User: A lone tryptophan marks a mostly helical site on UPF0147 protein LS215_1454 from Saccharolobus islandicus. What does a minibinder need there?

The target is: MSMPYDNEAKIKQAVILLQKIVNDTSVPRNIRRAATDAIRNLQDLGLSPAVRAANAIGILEDISQDPNMPTHARISIWNVVSILETVKD

The 69-residue starting binder is: SEDEDDYYDYGGPAYYAAVRRILSENVERTLRRKGLPEKIEPFLELIERTPDADIEALADILWDLFFRQ

Advisor: Every structure here is computed, as is every verdict on whether a change strengthens, weakens or maintains binding; nothing is measured. Each round modifies the incumbent, the best design so far.

User: What does E48A/W63F do?

Advisor: The starting binder has no reliable placement, so its contacts are unknown. Predicted affinity rises sharply, and this becomes the incumbent. F63, in binder helix 4, rests against target R74 and W78, while A48, in helix 3, makes no lasting contact. The smaller ring may fit better, but neither change is tested alone.

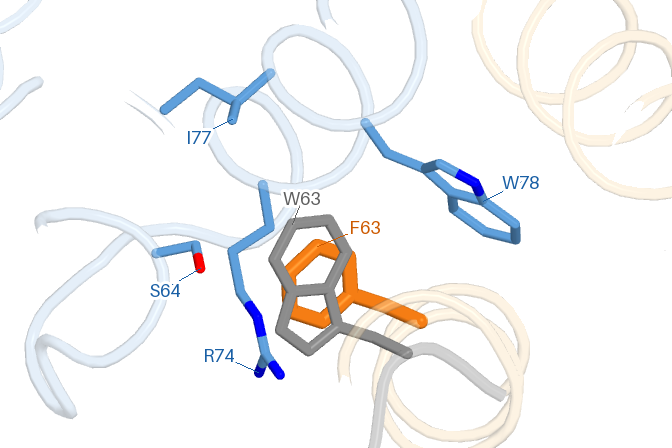
W63F, with the old side chain gray, the new one orange, and target S64, R74, I77 and W78 blue. The close-ups each come from a single predicted structure, whose polar contacts are dashed; the text counts only contacts that most of the models share.

User: And E2N/F63Y?

Advisor: Binder E2, in helix 1, has no stable partner, and F63 touches target R74 and W78. The pair is predicted to be strongly deleterious and is dropped. No dependable pose emerges, so contacts cannot explain why.

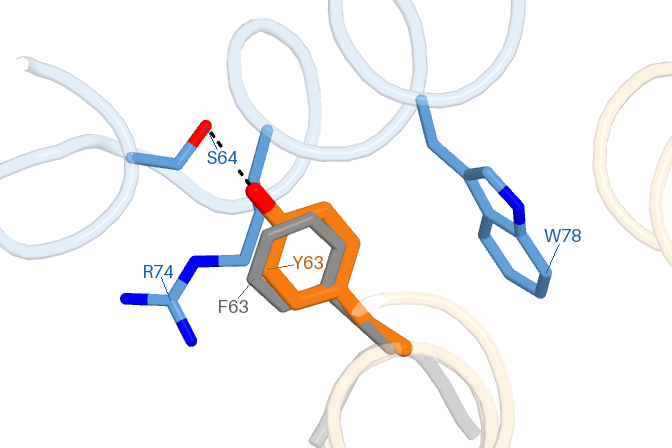
F63Y beside target S64, R74 and W78.

User: What about I22L/R68Q?

Advisor: Binder I22, in helix 2, lies against target I75 and N79, while R68, in helix 4, grazes target S64 and Q65. Predicted affinity is far lower, so the incumbent stays. The binder no longer docks convincingly. Isoleucine's shape may matter, but either change could be responsible.

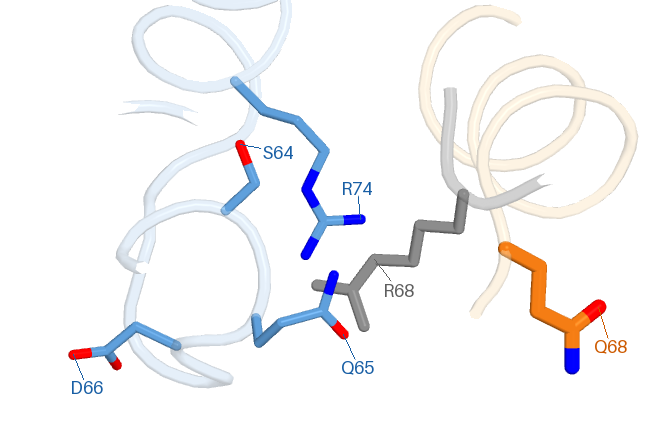
R68Q near target S64, Q65, D66 and R74.

User: What does F63Y do alone?

Advisor: It adds a hydroxyl to the ring that meets target R74 and W78. This is predicted to impair binding and is not kept. Y63 retains both contacts and hydrogen-bonds to target S64, but the pose shifts: binder Y7 and Y8 gain contacts, while N26 loses target I75 and N79, and binder R29 loses target S82. Accommodating the hydroxyl may pull helix 2 out of place.

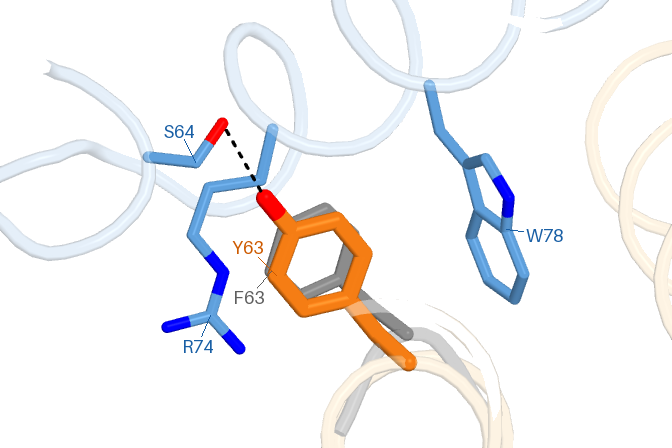
F63Y with target S64, R74 and W78.

User: How about L23Y?

Advisor: Binder L23, in helix 2, sits against target W78. Predicted affinity falls steeply, and leucine stays. The variant has no credible pose, perhaps because tyrosine is too bulky for the space.

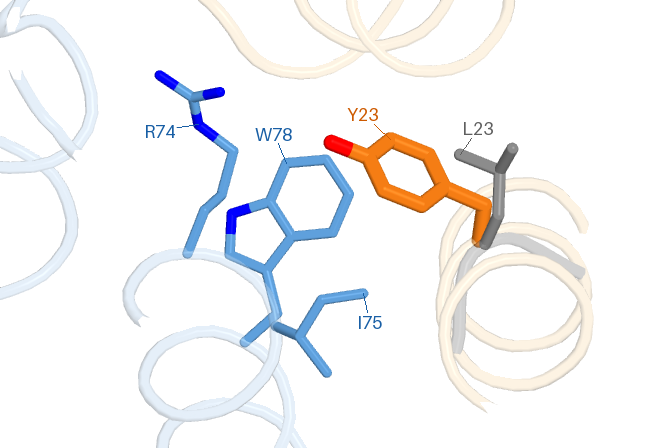
L23Y near target R74, I75 and W78, with the old binder overlaid on the new pose.

User: And V19L/F63Y?

Advisor: Binder V19, in helix 2, touches target I75, and F63 meets target R74 and W78. Together the changes are predicted to be beneficial, and both carry forward. L19 reaches target T71 as well as I75, Y63 keeps its packing and hydrogen-bonds to the target S64 backbone, and binder A59 gains target I75. Since F63Y alone does harm, the longer leucine probably seats the binder in a way that accommodates tyrosine.

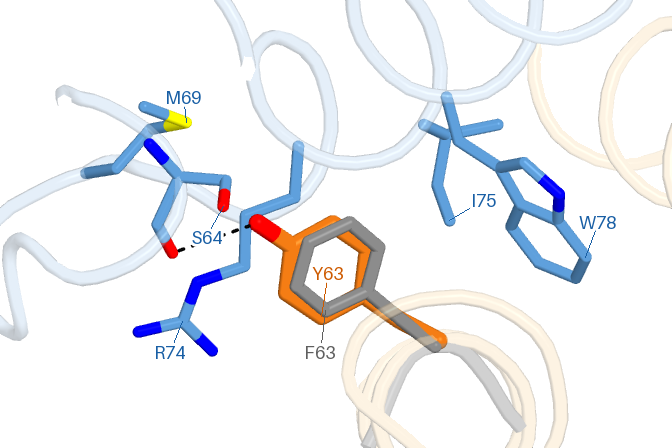
F63Y among target S64, M69, R74, I75 and W78.

User: What happens with T30M?

Advisor: Binder T30, in helix 2, hydrogen-bonds to target W78. The change is predicted to impair binding severely and is discarded. Placement becomes uncertain, plausibly because methionine lacks the hydroxyl and needs more room.

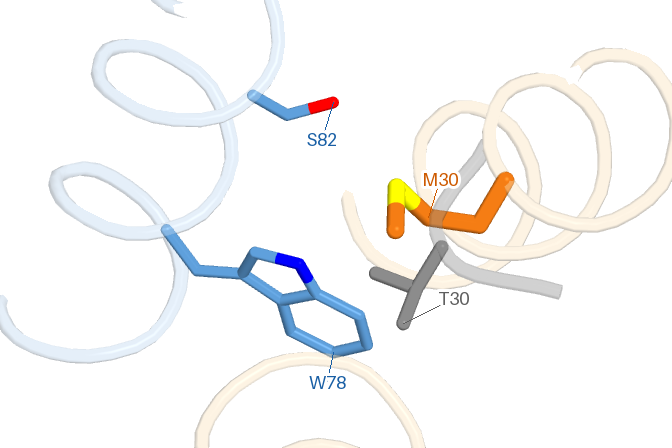
T30M beside target W78 and S82.

User: And with V27F?

Advisor: Binder V27, a turn earlier, leans on target W78. Predicted affinity is much lower, so valine remains. No trustworthy pose results, and a ring may simply overfill this spot.

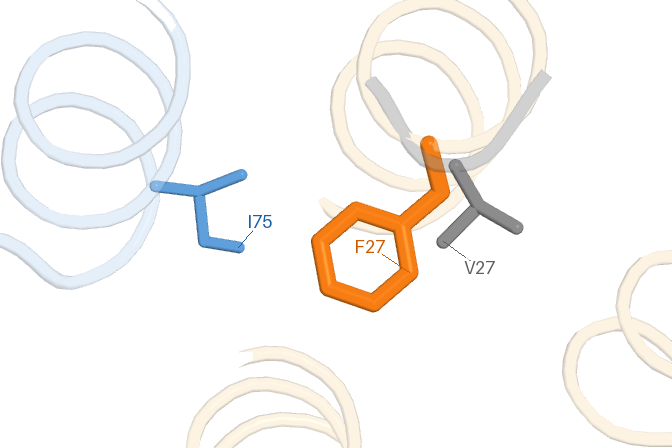
V27F and target I75, with the old binder superimposed on the new pose.

User: What about L23I?

Advisor: In this incumbent, L23 contacts target I75 and W78. The swap is predicted to be highly deleterious and is rejected. The binder again lacks a reliable placement. These side chains are the same size, so branching nearer the backbone may spoil the fit or the helix.

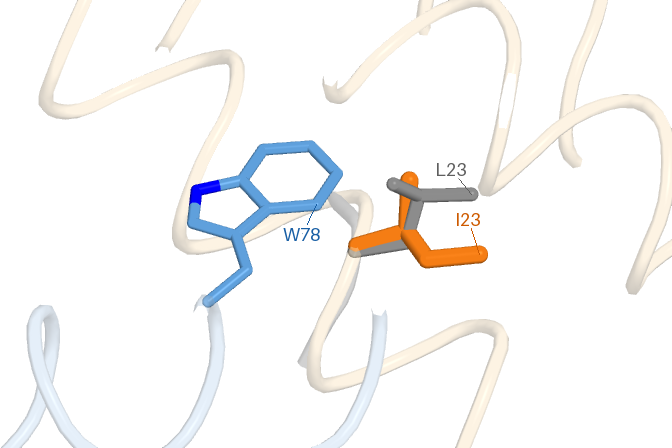
L23I beside target W78, with the old binder laid over the new pose.

User: What does Y8D/K34R do?

Advisor: Binder Y8, in helix 1, touches target K20, while K34, in helix 2, has no steady partner. The round is predicted to be neutral, and the incumbent stands. Neither new residue holds a contact. Binder D6 gains a salt bridge to target K20, possibly offsetting losses elsewhere: binder T30 and L62 release target W78, and F67 releases target S64.

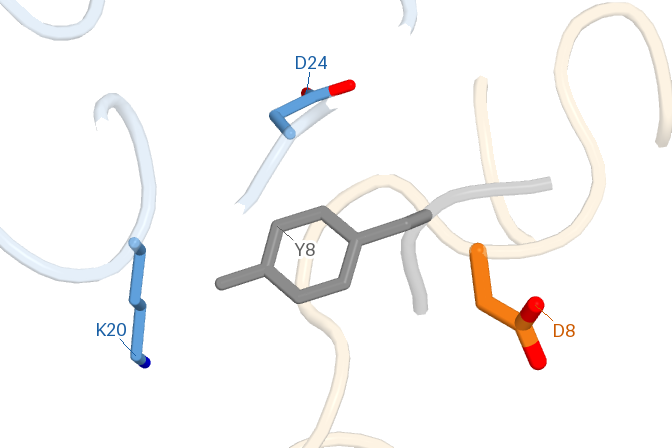
Y8D near target K20 and D24.

User: And D60N?

Advisor: Binder D60, in helix 4, touches and hydrogen-bonds to target T71 and forms a salt bridge with target R74. Predicted affinity rises slightly, so N60 is adopted. It keeps the T71 contacts and hydrogen-bonds to R74, suggesting that a neutral amide is enough here.

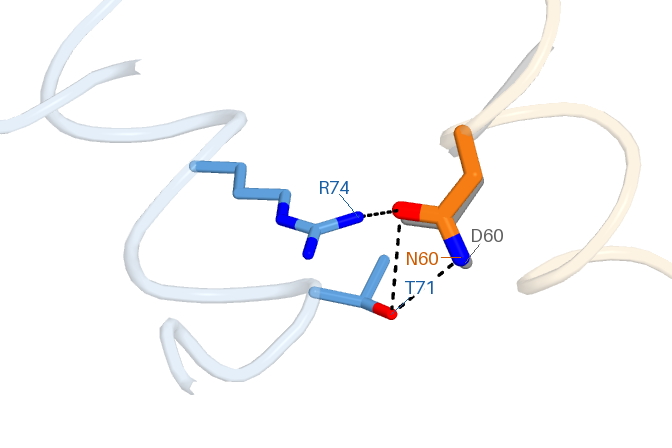
D60N with target T71 and R74.

User: How does D3Y/N26H fare?

Advisor: Binder D3, in helix 1, makes no lasting contact. N26, in helix 2, hydrogen-bonds to the target I75 backbone and nestles against target W78 and N79. Predicted affinity falls drastically, and neither change survives. No convincing pose remains. Histidine may fail to reproduce asparagine's backbone bond, though D3Y could contribute.

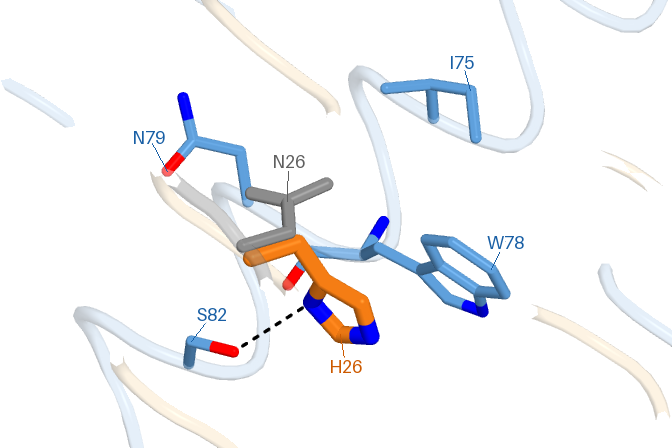
N26H among target I75, W78, N79 and S82.

User: What about A18W?

Advisor: Binder A18, in helix 2, has no stable target contact. The change is predicted to improve binding and joins the incumbent. W18 lies against target H72, binder N26 adds a hydrogen bond to target N79, and binder R33 settles against target E85. Binder L19, L23 and R29 give up some contact, but the newly covered histidine probably outweighs that.

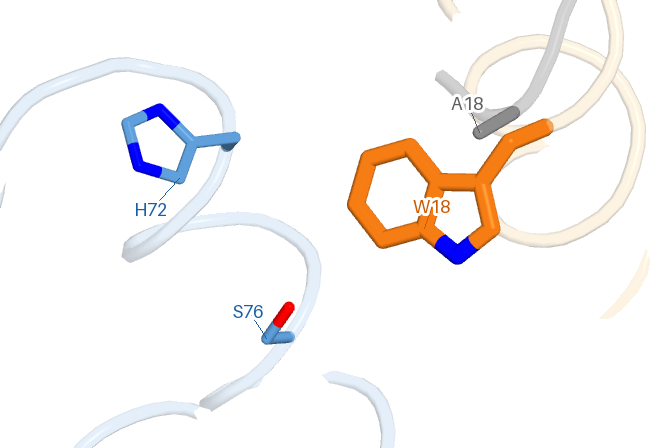
A18W beside target H72 and S76.

User: And R33K/P42G?

Advisor: Binder R33, in helix 2, touches and salt-bridges target E85 but lies near the like charge of target K88. P42, in binder helix 3, has no steady partner. Predicted affinity is essentially unchanged, so the incumbent holds. K33 keeps the bridge without the packing or the nearby like charge, perhaps an even trade, and binder Y7 gains target H72.

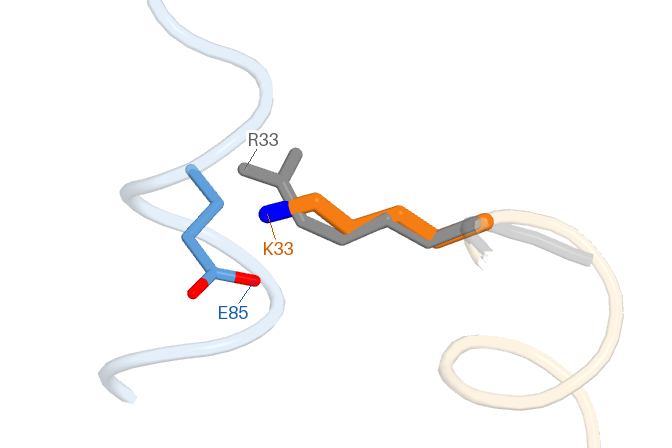
R33K facing target E85.

User: What does Y63S/F67Q/R68N do?

Advisor: All three lie in binder helix 4. Y63 contacts target S64, R74 and W78; F67 spans target E61, S64, I77, W78 and V81; R68 touches target S64 and Q65. The trio is predicted to be strongly deleterious and is set aside. S63 loses the S64 backbone bond, Q67 hydrogen-bonds to S64 but packs only against W78, and N68 moves to target E85. Small polar groups probably cannot replace the rings' broad coverage, though no single change is isolated.

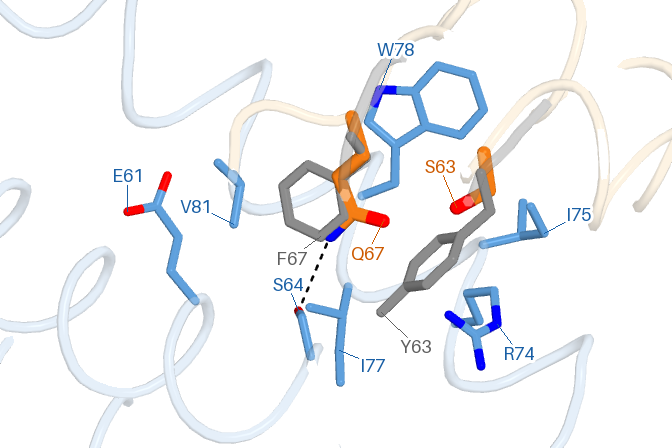
F67Q and Y63S with target E61, S64, R74, I77, W78 and V81.

User: How about D6G/S24A/R33K?

Advisor: Binder D6, in helix 1, and S24, in helix 2, lack steady contacts, while R33 pairs with target E85. Predicted affinity is slightly higher, and all three are kept. G6 and A24 remain unengaged, and K33 both touches and salt-bridges E85. Binder Y7 gains target D24 and H72, and Y8 hydrogen-bonds to the target K20 backbone. Glycine may let helix 1 settle closer, but the credit cannot be assigned.

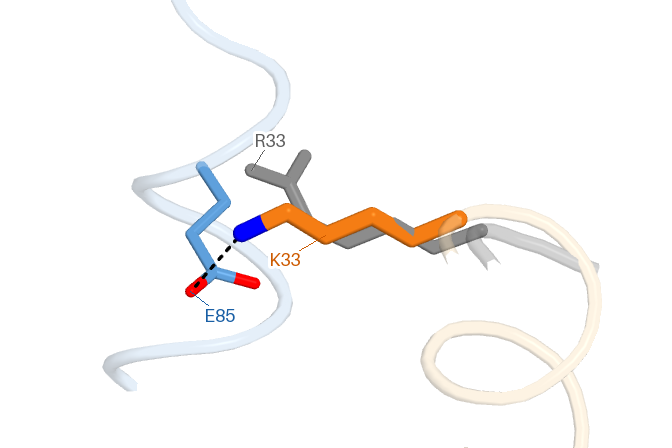
R33K alongside target E85.

User: Which design is best overall, and what does this target want?

Advisor: The best carries D6G/A18W/V19L/S24A/R33K/E48A/D60N/W63Y, with a confidently modelled interface and far higher predicted affinity than the start.

Its sequence is: SEDEDGYYDYGGPAYYAWLRRILAENVERTLRKKGLPEKIEPFLELIARTPDADIEALANILYDLFFRQ

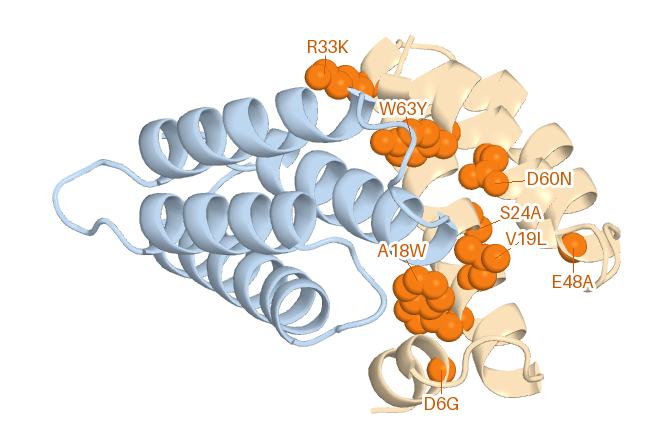
The final complex, with the target pale blue, the binder pale orange, and side chains that differ from the start as orange spheres.

The predictions favor enclosing target W78 between two binder helices. Helix 2 supplies compact aliphatic L23 and V27, plus the small hydrogen-bonding N26 and T30. Helix 4 supplies L62 and the rings of Y63, F66 and F67, with tyrosine at 63 favored only alongside L19.

Around that core, they favor aliphatic L19, I22 and A59 against target I75, a large aromatic at 18 against target H72, and, by a small margin, an amide at 60 for target T71 and R74. Either lysine or arginine at 33 pairs with target E85.

They disfavor extra bulk at binder positions 23, 27 and 30, and even isoleucine at 23. Altering I22 or N26, or replacing the rings at 63 and 67 with polar side chains, also looks risky, although that evidence comes only from combined changes.